# Reading a binding site through its mutations: an antibody against a bacterial ADP-ribosylglycohydrolase

The most distinctive feature of this site is a phenylalanine in a surface loop, with an arginine right beside it: a greasy aromatic ring next to a positive charge. The target is an ADP-ribosylglycohydrolase from bacteria, and the sequence used may be one domain of it. The binder is an antibody Fv, a heavy and a light variable domain. Every structure and every binding effect below is inferred by computation; none has been observed in an experiment.

Target sequence: MSHVCPICAVVLEPMPRYPRYVCENCATRAVTAEGRPLVFGNEGLSGGFIAQYADTGEPYDSHACWIDGIPCHADEHRFGGIVIEVLA

Starting design: VH: QVQLVESGPEMRKPGESLKISCKTSGYTFPDDLIAWVRQLPGKGLQWMGIIHLGDSEARYHPSVQGHVTMSTDSSLTTAYLQWSSLKASDTGIYYCARAPGGRGSRNYFDSWGQGTLVTVSS VL: DIQLTQSPDSLAVSLGERATINCKSSQSPPPYSLDKNNLAWYQHKSGQPPKLLFFWASIRASGVSDRFSGSGSGTDFTLTIDNLQAEDVALYYCQHYYNLTWNFGQGTKLEIK

Computed backbone of the complex, before any changes:
Amino acid sequence: MSHVCPICAVVLEPMPRYPRYVCENCATRAVTAEGRPLVFGNEGLSGGFIAQYADTGEPYDSHACWIDGIPCHADEHRFGGIVIEVLA
Amino acid sequence: QVQLVESGPEMRKPGESLKISCKTSGYTFPDDLIAWVRQLPGKGLQWMGIIHLGDSEARYHPSVQGHVTMSTDSSLTTAYLQWSSLKASDTGIYYCARAPGGRGSRNYFDSWGQGTLVTVSS
Amino acid sequence: DIQLTQSPDSLAVSLGERATINCKSSQSPPPYSLDKNNLAWYQHKSGQPPKLLFFWASIRASGVSDRFSGSGSGTDFTLTIDNLQAEDVALYYCQHYYNLTWNFGQGTKLEIK
Repeated sequence: MSHVCPICAVVLEPMPRYPRYVCENCATRAVTAEGRPLVFGNEGLSGGFIAQYADTGEPYDSHACWIDGIPCHADEHRFGGIVIEVLA
Repeated sequence: QVQLVESGPEMRKPGESLKISCKTSGYTFPDDLIAWVRQLPGKGLQWMGIIHLGDSEARYHPSVQGHVTMSTDSSLTTAYLQWSSLKASDTGIYYCARAPGGRGSRNYFDSWGQGTLVTVSS
Repeated sequence: DIQLTQSPDSLAVSLGERATINCKSSQSPPPYSLDKNNLAWYQHKSGQPPKLLFFWASIRASGVSDRFSGSGSGTDFTLTIDNLQAEDVALYYCQHYYNLTWNFGQGTKLEIK
């Protein structure tokens, strides 16, 4: 089965566990509700998922993000790394 | 502490099947991942694939996709690597390794089995 | 497609001296990612399983001598062994994680000069 990025429709490999995942290019455009850019990681001694404001480096204590106005959820992929999905 | 104990050395002929095992013991997490990493003669370490102990979801390196199968048992304590038809080029040492679940630990392998020598020759 | 290249392929270092092993990835971290340091180092001695030395490039695993240090981010990483001891003779591997793939470098053989 094929999957398309729910934001930009580029063809992606399917991930059945993450059926609404976005492509890498769309993930780079993730912002807060106020439009501030975000970056994500799983480099933590005590936990996996972290998010920061890209412009200041301050912690963003939430999984919520928006891509082109579309609400999304960022989280650690079950096999590591970051996955962003459009909210159902 | 998690310990990984692999099954013993195996000798086979090309075309034969084989299933080797990696038994986890001690304290385990349901989200732990078990990777298979091989070392062929004269070569370095090569990641072959990884399997989730809790539900058997697996990912394979493209070079072994379709050639090997990874599985787990119903007790969720043992991972398996199996060939339906071995080649002489499969001769090597096969390690299992844990990428621990949660806490950002999946990107590296913190515990390793002792290795299973697989020899395939006519 | 990702190449993870160690240099040198082998080196010989005198006891008490410093050994330096480099690891370079052909793939930059994704722009949305904070994880510039998805690299681990392993020591692999003959007849033993590999042993984790560092994860996240510079975080020392339990039981690893402070003579070892790991550094780097992005695409360039270094393992350093100070005050080299005979017990450090081994193969050393870097391992990079990117896009659901775990890649090993080709290995570096460290010997006593």

Numbering runs sequentially along each chain. The phenylalanine is target Phe79 and its neighbor is target Arg78. In the starting model, heavy Leu33 and Ile50 and light Leu100 and Trp102 rest against Phe79, while heavy Asp55 and Glu57 form salt bridges with target Arg78 and Arg17. On the other side of the site, light Tyr32 and Leu34 pair backbone to backbone with target Phe40, on a strand. Each round mutates the incumbent, the best design so far.

## Round 1: light Y98K

What happens when the tyrosine at light 98, in CDR-L3, becomes a lysine?

Prediction: the mutation ranks lower, and the starting design stays the incumbent. Tyr98 hydrogen-bonds to target Glu24, whereas Lys98 only grazes it. Light Leu100 and Trp102 also lose their contacts with target Phe79. Opposite charge should suit Glu24, so the likely problem is that this lysine never forms a close pairing.

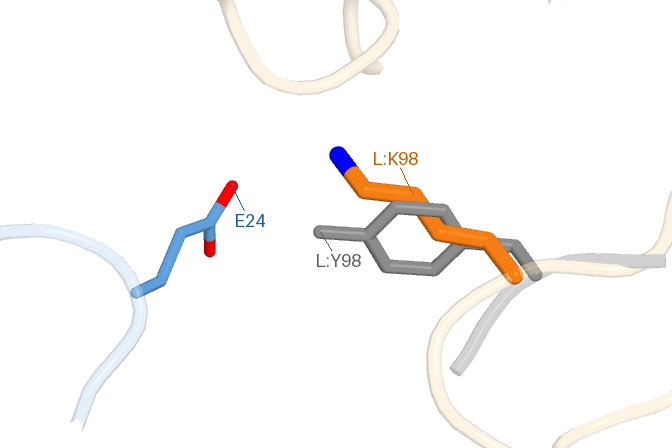
Light Y98K, with the old side chain in gray, the new one in orange and target Glu24 in blue. Throughout, dashed lines are the polar contacts of just the one model drawn; the text follows the consensus of the predictions, so the two can differ.

## Round 2: heavy H52F

Heavy 52 lies in CDR-H2. Does phenylalanine serve better there than histidine?

Prediction: a gain, and H52F joins the incumbent. His52 hydrogen-bonds to target Arg78 and lies against it; Phe52 gives up that bond but touches both Arg78 and Phe79. Heavy Asp31 gains a salt bridge with Arg78, though light Leu100 loses its contact with Phe79. A plausible reason is that an aromatic, nonpolar side chain suits Phe79 better.

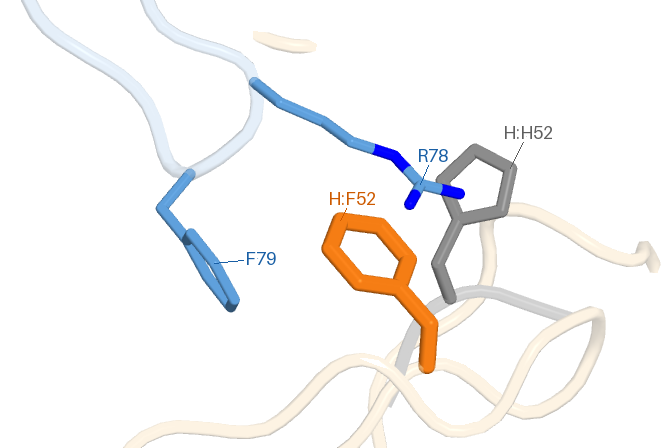
Heavy H52F beside target Arg78 and Phe79.

## Round 3: light F55V

Can a framework residue, light Phe55, shrink to valine?

Prediction: no real change, so the incumbent stands. Phe55 rests on target Leu45, which the smaller Val55 hardly reaches. Heavy Tyr108 and light Ile59 now touch Leu45 instead, which may make up for the loss.

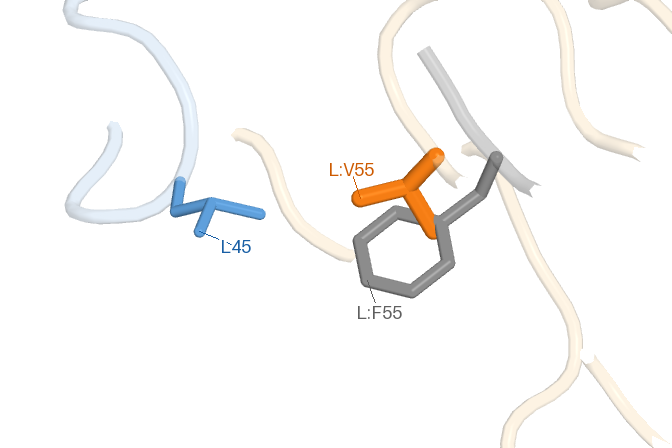
Light F55V near target Leu45.

## Round 4: heavy F52T and R103L, light Y97W and L100N

What if four CDR positions change at once, two on each chain?

Prediction: the set is disfavored by the calculation, and the incumbent is kept. Thr52 hydrogen-bonds to target Arg78 but leaves Phe79. Leu103 loses Arg103's backbone pairing with target Ser46 and its contact with Glu76. Trp97 keeps one of Tyr97's two hydrogen bonds, the one to the backbone of Phe79. Asn100 bonds to His77 and the backbone of Gly80 but abandons Met15. The losses may outweigh the new polar contacts, but the mutations cannot be judged separately.

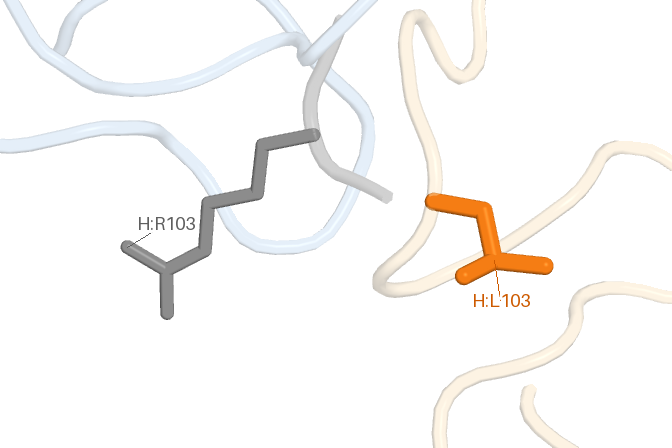
Heavy R103L, with the old binder laid onto the new pose and no target residue close enough to be drawn.

## Round 5: light Y97H

Does light 97, in CDR-L3, need its tyrosine, or will histidine do?

Prediction: the two rank about level, and the incumbent keeps Tyr97. The tyrosine side chain hydrogen-bonds to the backbone of target Phe79 and Gly80. His97 keeps the first bond, loses the second and still rests on Gly80. The second bond seems to add little.

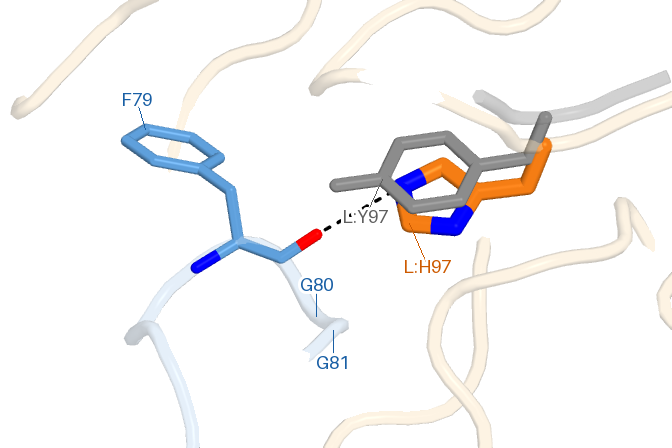
Light Y97H beside target Phe79, Gly80 and Gly81.

## Round 6: heavy G102H and light Y32L

How does the design respond to histidine at heavy 102, in CDR-H3, together with leucine at light 32, in CDR-L1?

Prediction: a large loss, and neither mutation is carried forward. Tyr32 spans target Glu24, Ala27, Thr28, Phe40 and Ile82. Leu32 keeps the backbone pairing with Phe40, but its side chain reaches only Thr28 and Val39. Gly102 made only slight contact with Leu45 and Ser46, and His102 makes none that lasts. Leucine's smaller reach is a likely contributor, though the pair was tested together.

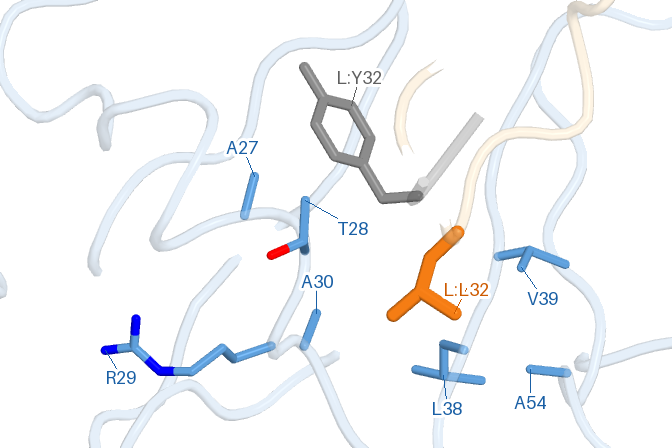
Light Y32L among target residues including Ala27, Thr28 and Val39.

## Round 7: heavy F52D, R59K and G104M, light L100N

Can acidic Asp52 work against target Arg78 when three other positions change too?

Prediction: this combination ranks far lower, and the incumbent is unchanged. Asp52 does form a salt bridge with Arg78, but heavy Asp31 loses its own, so the charge pairing is traded rather than added. Lys59 loses Arg59's salt bridge with target Glu13, and Met104 loses Gly104's backbone pairing with Leu45. Asn100 again bonds to His77 and leaves Met15. No single culprit can be named.

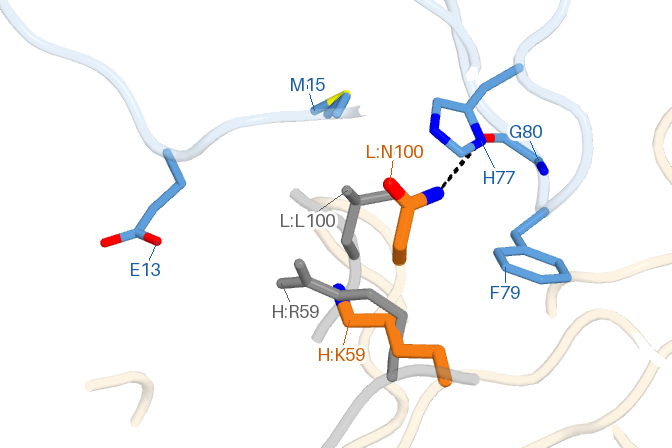
Light L100N and heavy R59K, with target Glu13, Met15, His77, Phe79 and Gly80.

## Round 8: heavy D55W and G104Y

What do two large aromatics do at heavy 55, in CDR-H2, and heavy 104, in CDR-H3?

Prediction: they are expected to hurt badly, and the incumbent remains. Asp55 bridges target Arg17 and Arg78; Trp55 merely rests on Arg78. Tyr104 brushes several residues from Glu43 to Gly47 but loses the glycine's backbone pairing with Leu45. Tryptophan carries no charge to answer two arginines, which probably accounts for part of the loss.

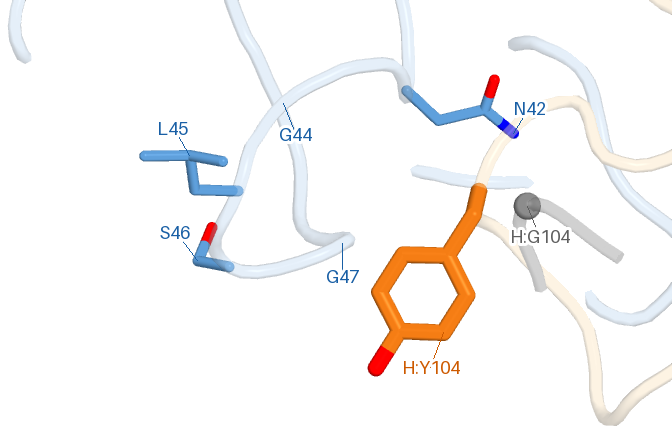
Heavy G104Y near target Asn42 and the Gly44 to Gly47 loop.

## Round 9: heavy I50L and R103S

Do a subtle swap at heavy 50 and a shorter side chain at heavy 103 matter?

Prediction: essentially a tie, so the incumbent holds. Leu50 rests on target Phe79 just as Ile50 did, as expected from two similar nonpolar side chains. Ser103 gives up the backbone pairing with Ser46 but hydrogen-bonds to Asn42 and Glu76. Light Tyr97 loses its bond to the backbone of Phe79.

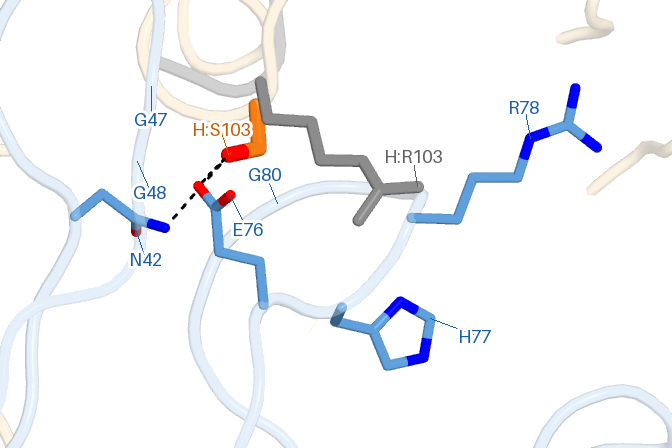
Heavy R103S, with target Asn42, Glu76 and neighboring residues.

## Round 10: heavy F52A, light L34Q, D35A and Y98F

What if four interface side chains are trimmed or altered together?

Prediction: the calculation disfavors this set heavily, and none of it is kept. The model finds no trustworthy placement for the mutant, so its new contacts cannot be read. What is at stake is clear: Phe52 on target Arg78 and Phe79, Leu34 on the strands around Phe40, Asp35 bonded to the backbone of Asn42, and Tyr98 bonded to Glu24. Which loss matters most stays open.

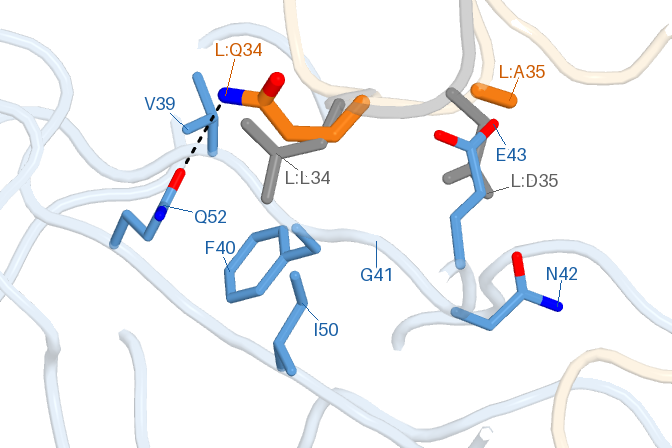
Light L34Q and D35A against target residues Val39 to Glu43, Ile50 and Gln52.

## Round 11: light D35N and Y98R

Can the light chain be improved by neutralizing Asp35 and placing arginine at 98?

Prediction: the pair ranks higher and becomes part of the incumbent. Asn35 keeps the hydrogen bond to the backbone of target Asn42. Arg98 replaces tyrosine's hydrogen bond to Glu24 with a salt bridge, a sensible match of opposite charges. Heavy Ser105 also gains contact with Leu45. The two mutations arrive together, so the credit is shared.

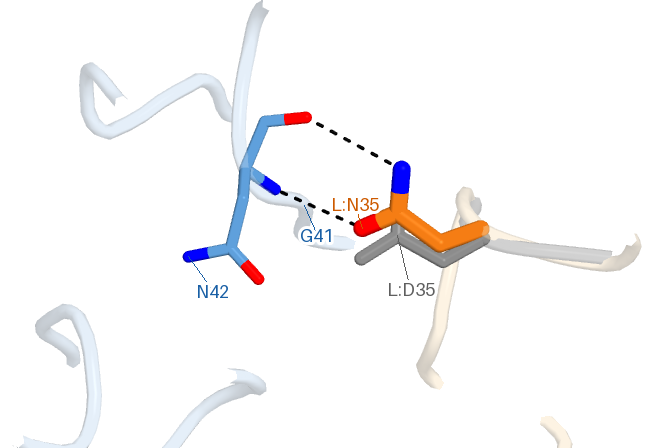
Light D35N beside target Gly41 and Asn42.

## Round 12: heavy R103G and Y108F, light Y97F and N99D

What follows when three side chains lose polar groups and light Asn99 becomes acidic?

Prediction: the set is favored by the calculation, and all four mutations enter the incumbent. Phe108 now rests on target Leu45, which Tyr108 hardly met; a nonpolar pairing there is reasonable. Otherwise the contacts mostly shrink: Gly103 loses Arg103's hydrogen bonds, Phe97 loses both of Tyr97's, and heavy Gly104 loses its pairing with Leu45. Asp99 even sits near Glu24, a like charge. The contacts therefore do not fully explain the gain.

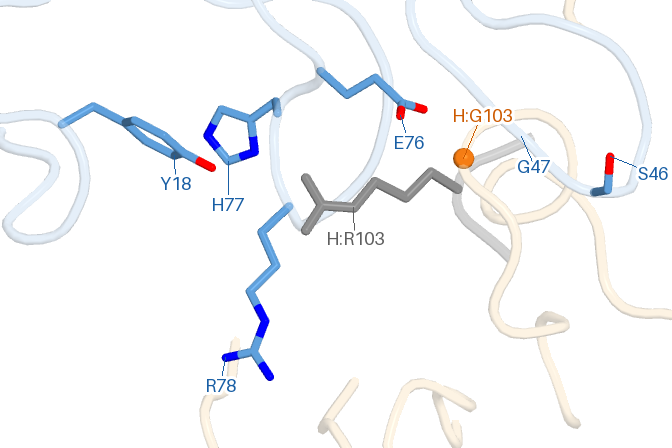
Heavy R103G near target Ser46, Gly47, Glu76 and neighboring residues.

## Round 13: light Y32S

With nothing else altered, how much does the side chain of light Tyr32 matter?

Prediction: the serine mutant ranks lower, and Tyr32 stays in the incumbent. Ser32 retains the backbone pairing with target Phe40 but touches only Ala27, losing Glu24, Thr28 and Ile82. Serine is probably too small to fill the space that the tyrosine ring covers.

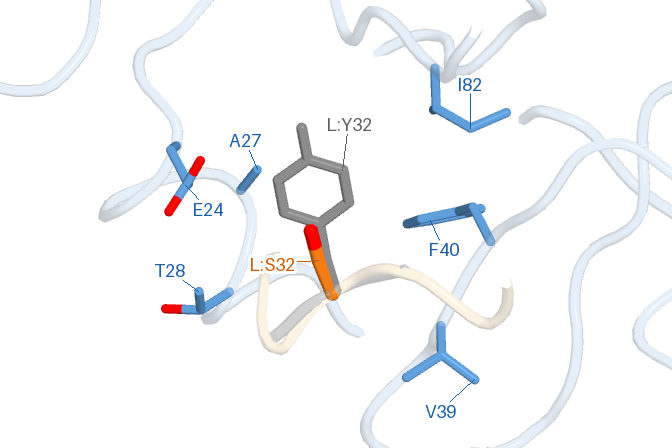
Light Y32S among target Glu24, Ala27, Thr28, Val39, Phe40 and Ile82.

## Round 14: heavy G103K

Does a long, charged side chain at heavy 103 improve on glycine?

Prediction: no meaningful difference, so Gly103 remains. Lys103 pairs through its backbone with target Ser46 and rests on Glu76, while heavy Gly104 recovers its pairing with Leu45. These added contacts bring no predicted benefit, and the model does not show why.

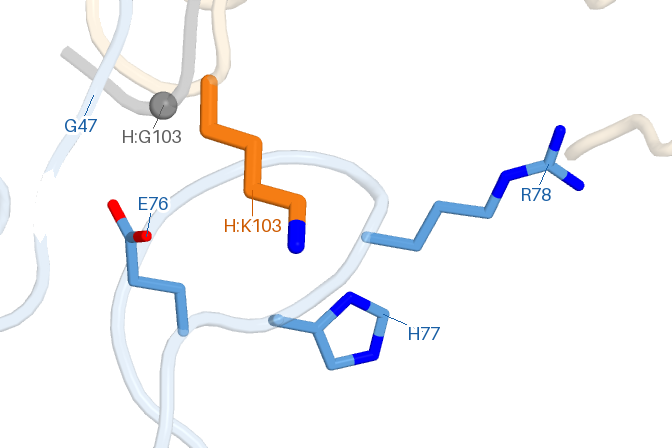
Heavy G103K near target Gly47, Glu76, His77 and Arg78.

## Round 15: heavy I50T and E57P, light P31T and F97Y

What becomes of the design when these four CDR positions change together?

Prediction: a loss, and the incumbent is retained. Thr50 and Pro57 barely meet target Phe79, and Pro57 gives up Glu57's salt bridges with Arg17 and Arg78. Thr31 exchanges its contacts with Glu24 and Thr28 for a hydrogen bond to Thr28. Tyr97 regains two bonds to the target backbone, evidently not enough to compensate. Losing an acid that faces two arginines is a likely factor.

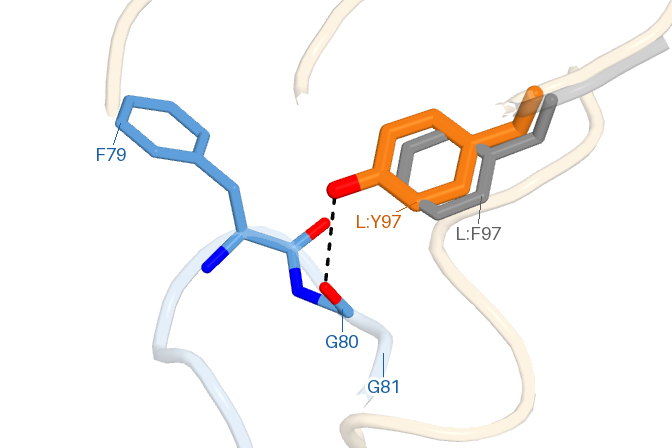
Light F97Y beside target Phe79, Gly80 and Gly81.

## The best design

The overall best is the incumbent set in round 12. It carries heavy H52F, R103G and Y108F with light D35N, Y97F, Y98R and N99D, and it is predicted to rank far above the starting design.

Final design: VH: QVQLVESGPEMRKPGESLKISCKTSGYTFPDDLIAWVRQLPGKGLQWMGIIFLGDSEARYHPSVQGHVTMSTDSSLTTAYLQWSSLKASDTGIYYCARAPGGGGSRNFFDSWGQGTLVTVSS VL: DIQLTQSPDSLAVSLGERATINCKSSQSPPPYSLNKNNLAWYQHKSGQPPKLLFFWASIRASGVSDRFSGSGSGTDFTLTIDNLQAEDVALYYCQHFRDLTWNFGQGTKLEIK

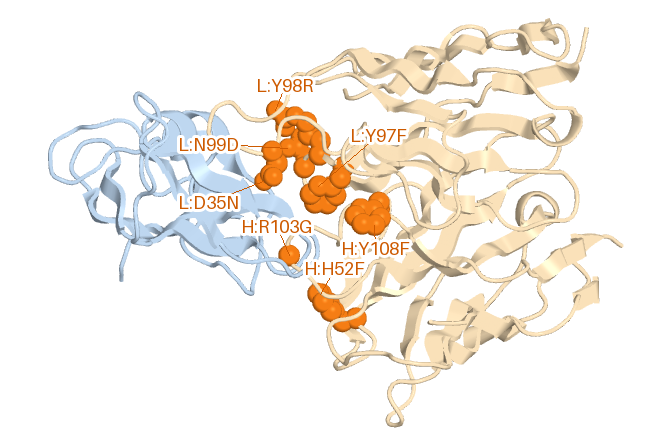
The whole final complex, with the target in pale blue, the binder in pale orange and the side chains that differ from the start as orange spheres.

## What this target wants from a binder

The predictions favor a nonpolar surface around target Phe79, ringed by acids that answer Arg78 and Arg17. Heavy 52 should be aromatic: phenylalanine gains on its own, while threonine, aspartate and alanine appear only in sets that rank lower. Heavy 50 accepts isoleucine or leucine. Acids at heavy 31, 55 and 57 fit the two arginines, though replacements at 55 and 57 were only tried alongside other mutations.

On the light chain, Tyr32 is the clearest requirement, since serine alone costs predicted affinity and leucine fares badly in a pair. At light 98, arginine looks suited to target Glu24, but it was tested only together with D35N; lysine is no substitute for the original tyrosine. Leucine at light 34 and 100 is worth keeping, with less certainty, because its replacements came only in losing sets.

Heavy 103 and light 97 are forgiving, so extra hydrogen bonds there are poor goals in themselves. At heavy 104, bulky residues are best avoided: methionine and tyrosine both appear in sets that rank far lower, though never alone. The broader lesson is to judge a contact by what it replaces, because a new salt bridge or hydrogen bond often comes at the price of another contact.